Biochemist: Our target is an AbiEi antitoxin C-terminal domain-containing protein from Pirellulaceae.

Its sequence: MTQSIQAKTLAKIRRNGRSWAFSHVDFAGIGSRDAIDKALERLQREGTIRRVIRGIYDFPDYSKLLDKSLGPDIYQVSRALARKFGWRIQPDGASALNLMRVSTQVPARYVFQSDGPTRTYEIGSTQVRFVHKATKEMNFECDETAVITHGLKSLGSEHVDDSVIAKIRRWLPEDRRSKVLHDSRRVTGWVHEAIRKTCEEGSDGLRILEQQINSAVKGQTE

The starting 64-residue minibinder: QDDDDDREYDEMMEWLLRRRAERAARRAARRASGRSSSRRRREDDEEDREIEEAMRRLRRPRRQ

The two are predicted to dock like this:
């Protein structure tokens, strides 16, 4: 019936899945700060979770192809830092494209706009830099909307095709689609349309349906 | 471990306190020059609320 603090902590980690990064703040409802710190330390000693940087852990993912644990997910670690210190963060365009795996170009440094202080963290061989910006310059409620918007704007409308949309859809968890779509009413023009296509269930199916309707109309008039 | 983590939290709080002090100084300078308006006062109030909210988020209480 009653689970230990360590068991409850591990259950939350498993529920959030592989590559999830976190700190003690993500378990505040489970126990005291000291009890959570001890639970995380024990889980790390057992090899269940990995210490990524001071105060930040992740639940490592594994590659069967490489037969090795994968390195930390940079976006997940950045979000864990943001939650830990209460920052709002949004990646720059180049970082967003790489985070969504739209771009294969791997930067030596990821850059996030943040309402916290300007700071740099070393995560393995990769740098993550947070650059202070006023809160009013960060207009999105949903983190994923900011990532998608900044990435799309960095590409430009002429370079956003169905392949890009498919990559973004693959990156965006399905349970986040409705919130992203709702938040997207803050963007206009072609960016908004790209987000709608990304968030639509059966987007390829919708295009097929549109083609079927258009074909029927053409058949009547041609 | 814990000490290093607490130090980082202290650095974040010190940064916020510095921002608050700098804003208060700018606000006082504007009053001394007679350049305070109702729009300016609303903007100052909004900025003050943002800093106070950030401090509250940083101090999120520990359970137990």
């Amino acid at each position: 019936m009653t689970q230990s603090i360590q068991a409850k902590t591990l259950a939350k980690i498993r529920r959030n899945g592989r590559s999830w990064a976190f700190s003690h703040v993500d378990f505040a409802g489970i126990g005291s700060r000291d009890a959570i710190d001890k639970a995380l330390e024990r889980l790390q000693r057992e090899g269940t979770i990995r210490r990524v940087i001071r105060g930040i852990y992740d639940f490592p993912d594994y590659s069967k192809l490489l037969d090795k644990s994968l390195g930390p997910d940079i976006y997940q670690v950045s979000r864990a830092l943001a939650r830990k210190f209460g920052w709002r963060i949004q990646p720059d365009g180049a970082s967003a494209l790489n985070l969504m795996r739209v771009s294969t170009q791997v930067p030596a440094r990821y850059v996030f706009q943040s309402d916290g202080p300007t700071r740099t963290y070393e995560i393995g061989s990769t740098q993550v830099r947070f650059v202070h910006k006023a809160t009013k310059e960060m207009n999105f409620e949903c983190d994923e909307t900011a990532v998608i918007t900044h990435g799309l704007k960095s590409l430009g409308s002429e370079h956003v095709d169905d392949s890009v949309i498919a990559k973004i859809r693959r990156w965006l968890p399905e349970d986040r689609r409705s919130k992203v779509l709702h938040d997207s009413r803050r963007v206009t023009g072609w960016v908004h349309e790209a987000i709608r296509k990304t968030c639509e269930e059966g987007s390829d199916g919708l295009r097929i349906l549109e083609q079927q309707i258009n074909s029927a109309v053409k058949g009547q008039t041609e | 471990q814990d000490d290093d983590d607490d130090r980082e939290y202290d650095e974040m709080m010190e940064w916020l306190l510095r921002r608050r002090a700098e804003r208060a100084a700018r606000r006082a300078a504007r009053r001394a020059s007679g350049r305070s308006s109702s729009r300016r006062r609303r903007e100052d109030d909004e900025e003050d609320r943002e800093i106070e909210e950030a401090m509250r988020r940083l101090r999120r209480p520990r359970r137990q």

Where is the site?

Structural biologist: Two binder helices face a target surface combining hydrophobic F85, W87 and P117 with charged R33, R54, K84, D115 and R119. Every structure and binding verdict here is computed, not measured. Each round modifies the incumbent, the best design so far.

Biochemist: Briefly, what does D2R/E50S do to binding?

Structural biologist: Improves it, by prediction, so both replacements stay. Binder position 2 trades likely repulsion from target D37 for a salt bridge with target D34, despite nearing target R33. S50 hydrogen-bonds to target T135, where glutamate only packed. The pose also shifts, and neither replacement can claim sole credit.

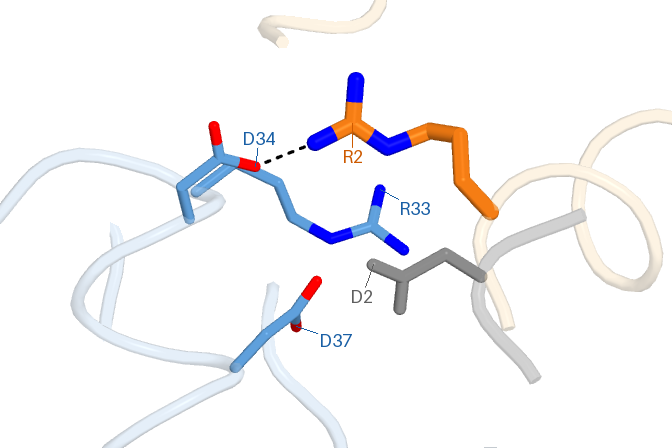
D2R near target R33, D34 and D37, with the old side chain gray, the new orange and target residues blue. Each close-up shows one of several predicted models, with close polar atoms joined by dashes; the description keeps to bonds found in a majority of the models.

Biochemist: Up, down or flat after D4E?

Structural biologist: Predicted flat, so the incumbent stands. The longer side chain in the first helix keeps its contact with target R54 and adds a salt bridge, without evident benefit.

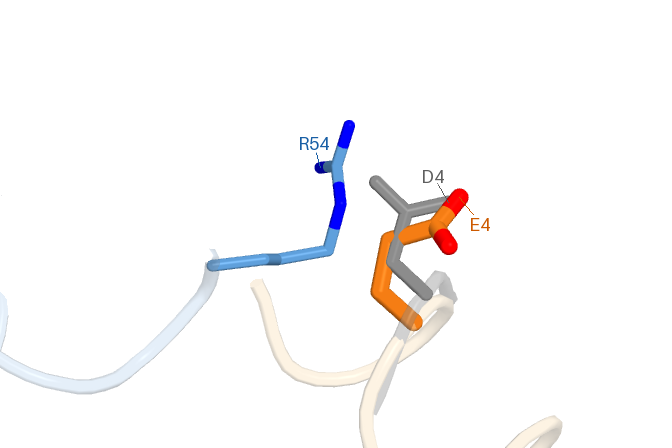
D4E beside target R54.

Biochemist: True or false: A54S weakens binding.

Structural biologist: False; modelled binding barely shifts. Alanine in the second helix grazes target D115, while serine hydrogen-bonds to its backbone, perhaps only repaying the cost of shedding water. Alanine stays.

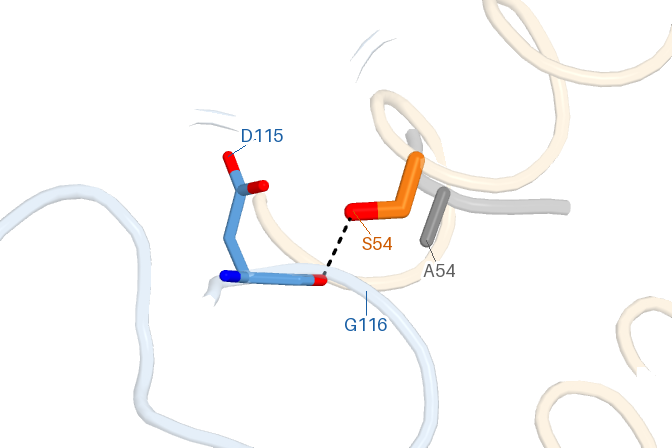
A54S beside target D115 and G116.

Biochemist: Tell me plainly whether I51H/Q64Y helps or harms.

Structural biologist: It harms predicted binding and is dropped. Binder I51 rests against target H132, whereas histidine finds no lasting partner, and the pose moves. Terminal position 64 makes no stable contact either way, so lost packing is the likelier cause.

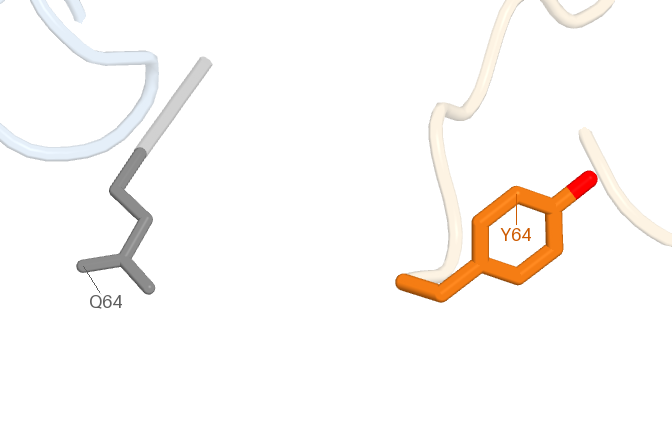
Q64Y, with the old binder overlaid on the new pose and no target residue close enough to draw.

Biochemist: Can R7A/R63K be regarded as beneficial?

Structural biologist: No, it is predicted to be inconsequential, and neither is kept. Binder position 7 has no persistent target contact before or after, and 63 gives up only a glancing touch on target R33.

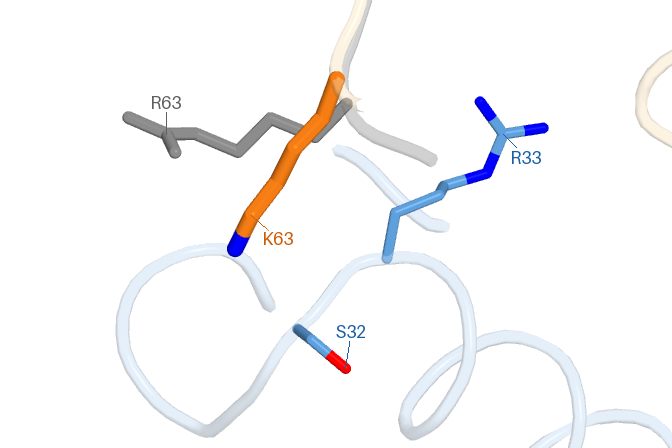
R63K near target S32 and R33.

Biochemist: Does Y9H/E46Q outperform the incumbent?

Structural biologist: No, it underperforms in the model and is discarded. Binder Y9 lies against target F85, which the smaller histidine scarcely reaches. Neutral Q46 still touches target K136 but loses glutamate's salt bridge. Either loss could matter.

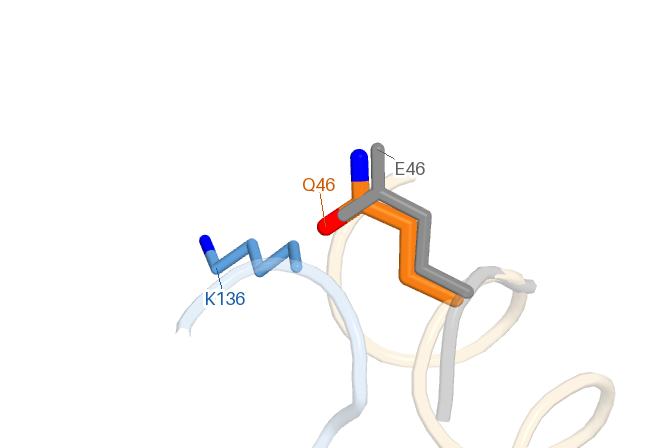
E46Q beside target K136.

Biochemist: In brief, D4P/R19K and binding?

Structural biologist: No predicted effect, so the incumbent holds. Proline swaps packing against target R54 for a backbone hydrogen bond, and lysine loses arginine's contact with target H132. Binder D3 gains a salt bridge while binder R2 loses one, so the changes may cancel.

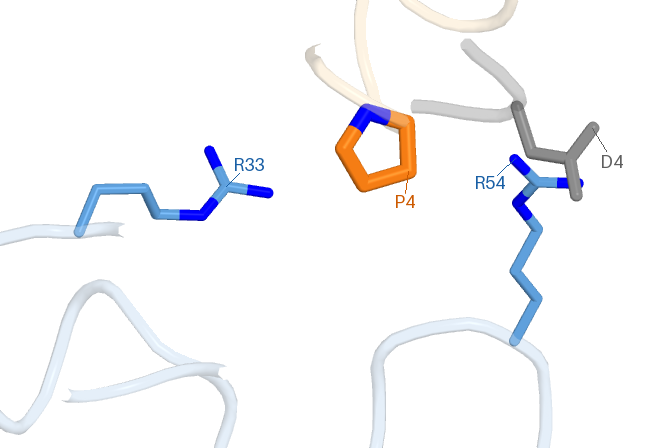
D4P near target R33 and R54.

Biochemist: Is binding up, down or flat with E11D/R57H?

Structural biologist: Down, by prediction; both are rejected. The shorter D11 loses the salt bridge to target R119. H57 loses arginine's bridge to target D115 and its hydrogen bond to the target's G86 backbone. Reach and charge probably matter, though the replacements aren't separated.

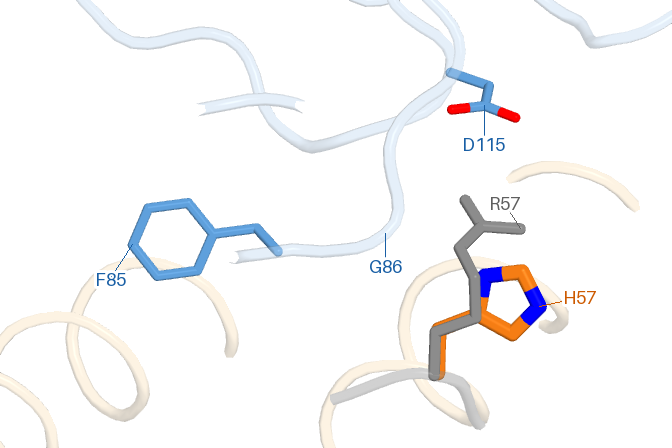
R57H with target F85, G86 and D115.

Biochemist: True or false: W15E/Q64L makes a weaker binder.

Structural biologist: True, far weaker by prediction, so it is dropped. Binder W15 covers target P117, T118 and H132, while Q64 has no regular partner. Exchanging that broad ring for a charge is the likely problem, but the variant cannot be placed reliably enough to describe new contacts.

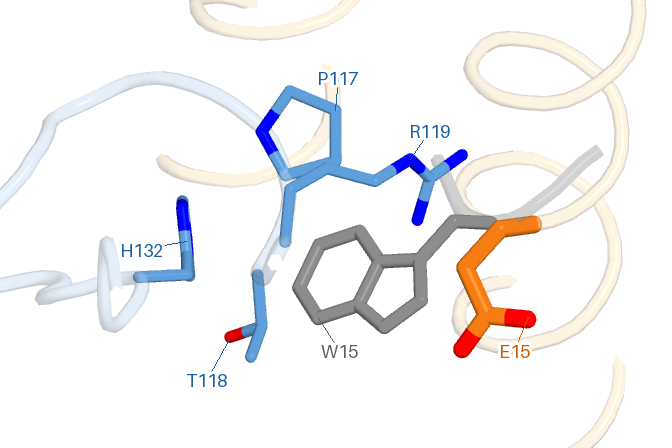
W15E with target P117, T118, R119 and H132.

Biochemist: Plainly, does L16M/R19K help or harm?

Structural biologist: It helps predicted binding and becomes the incumbent. Flexible methionine extends leucine's contact with target P117 to neighboring G116, while lysine here preserves the contact with target H132. Broader packing may explain the gain, though methionine isn't tested alone.

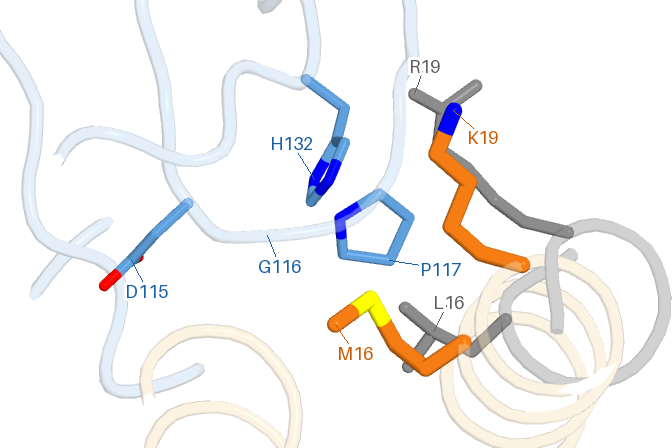
L16M/R19K with target D115, G116, P117 and H132.

Biochemist: Would you call W15Q/K19N beneficial?

Structural biologist: No, it is predicted to be severely detrimental, and is discarded. Glutamine merely brushes target T118, and asparagine lets go of target H132. Both variants lacking binder W15 fare very badly, suggesting that its ring matters, although each carries another replacement.

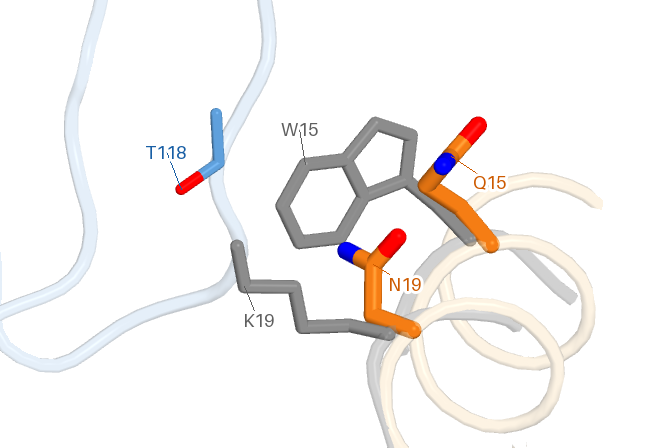
W15Q/K19N near target T118, with the old binder overlaid on the new pose.

Biochemist: Does P61V beat the incumbent?

Structural biologist: Yes, it outperforms in the model and is kept. Proline, late in the second helix, has no consistent target contact; valine nestles against target F85. Binder A54 and L58 also reach target W87. This gain belongs to one replacement, plausibly through better hydrophobic coverage.

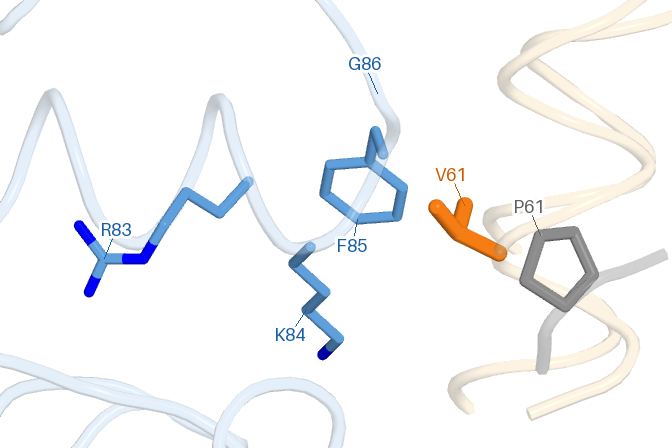
P61V with target R83, K84, F85 and G86.

Biochemist: Briefly, how does E8Y/K19Y affect binding?

Structural biologist: Impairs it, by prediction, so neither stays. Binder Y8 touches target R54 and F85 but forfeits glutamate's salt bridge to target R119 and hydrogen bond to target Y121. Y19 still meets target H132, making position 8 the stronger suspect.

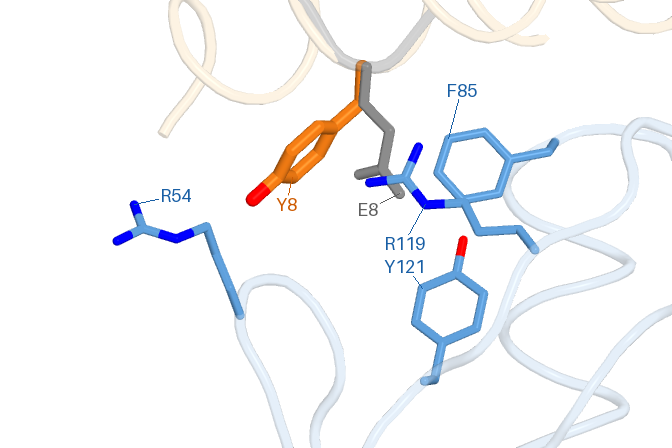
E8Y with target R54, F85, R119 and Y121.

Biochemist: M12V/R31L/E47K: up, down or flat?

Structural biologist: Predicted up, and all three carry forward. V12 retains methionine's contacts with target F85, W87, P117 and R119. Position 47, already against target A134, adds T135 as lysine, while binder position 31 stays out of steady contact. These modest differences don't pinpoint a cause.

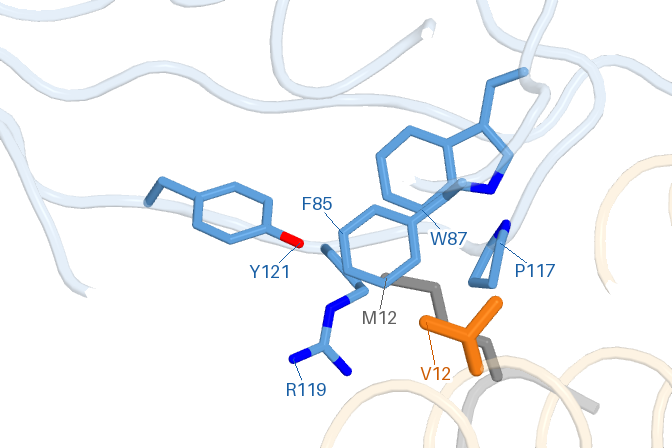
M12V with target F85, W87, P117, R119 and Y121.

Biochemist: True or false: E8D/M16L/K19Y weakens binding.

Structural biologist: False; expected binding hardly moves, and the incumbent remains. D8 gives up target R119 and Y121 but forms a salt bridge with target R54, possibly compensating as tyrosine could not. L16 loses target P117, and Y19 keeps target H132.

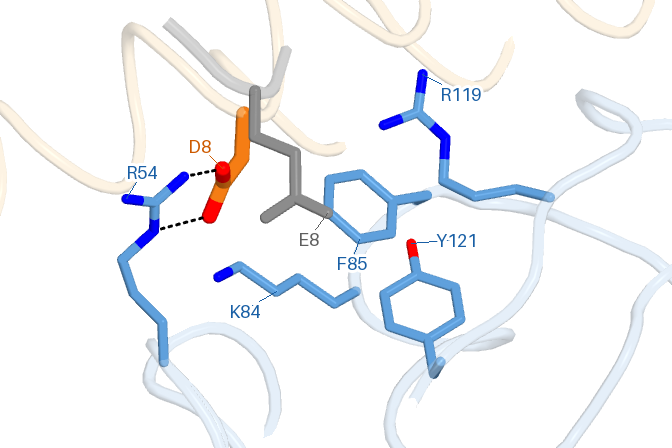
E8D with target R54, K84, F85, R119 and Y121.

Biochemist: Tell me plainly, does E11S help or harm?

Structural biologist: Neither, really, in the prediction, so glutamate stays. Serine loses the salt bridge to target R119 at no apparent cost. That suggests the earlier E11D/R57H setback owes more to losing binder R57.

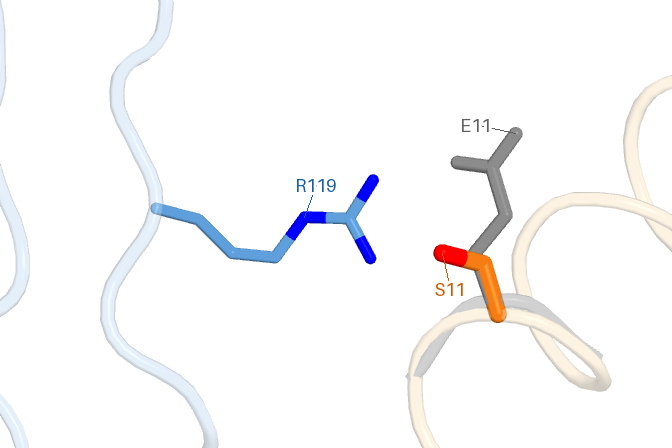
E11S beside target R119.

Biochemist: Which design is best overall?

Structural biologist: The one carrying D2R/M12V/L16M/R19K/R31L/E47K/E50S/P61V, predicted to bind far better than the start.

Its sequence: QRDDDDREYDEVMEWMLRKRAERAARRAARLASGRSSSRRRREDDEKDRSIEEAMRRLRRVRRQ

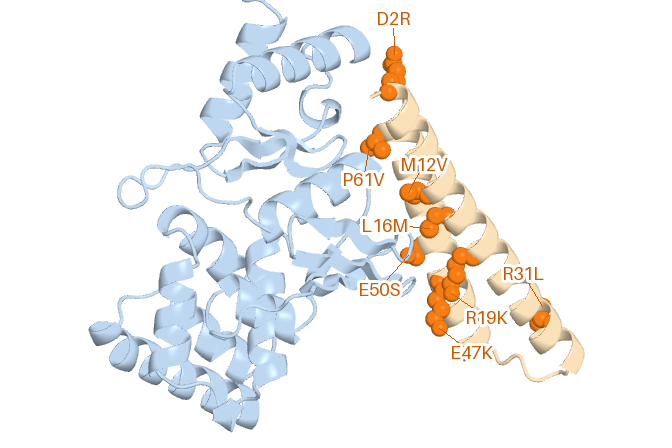
The final complex, with the target pale blue, the binder pale orange and side chains differing from the start as orange spheres.

Biochemist: What does this target want from a binder?

Structural biologist: The predictions favor hydrophobic coverage of target F85, W87 and P117, supplied by the binder's aromatic W15 and Y9 and nonpolar V12, M16, L58 and V61. Nearby, they favor an acid at binder position 8, a long positive side chain at 57 reaching target D115, and packing from I51. At the edges, binder R2 pairs with target D34, binder D5 with target R33 and K84, and binder K47 and S50 meet target A134, though none is tested alone.

They disfavor polar substitutes for W15 most strongly, then the variants with histidine at 9, 51 or 57, glutamine at 46 or tyrosine at 8, all judged in pairs. An extra salt bridge or hydrogen bond does not by itself ensure better predicted binding.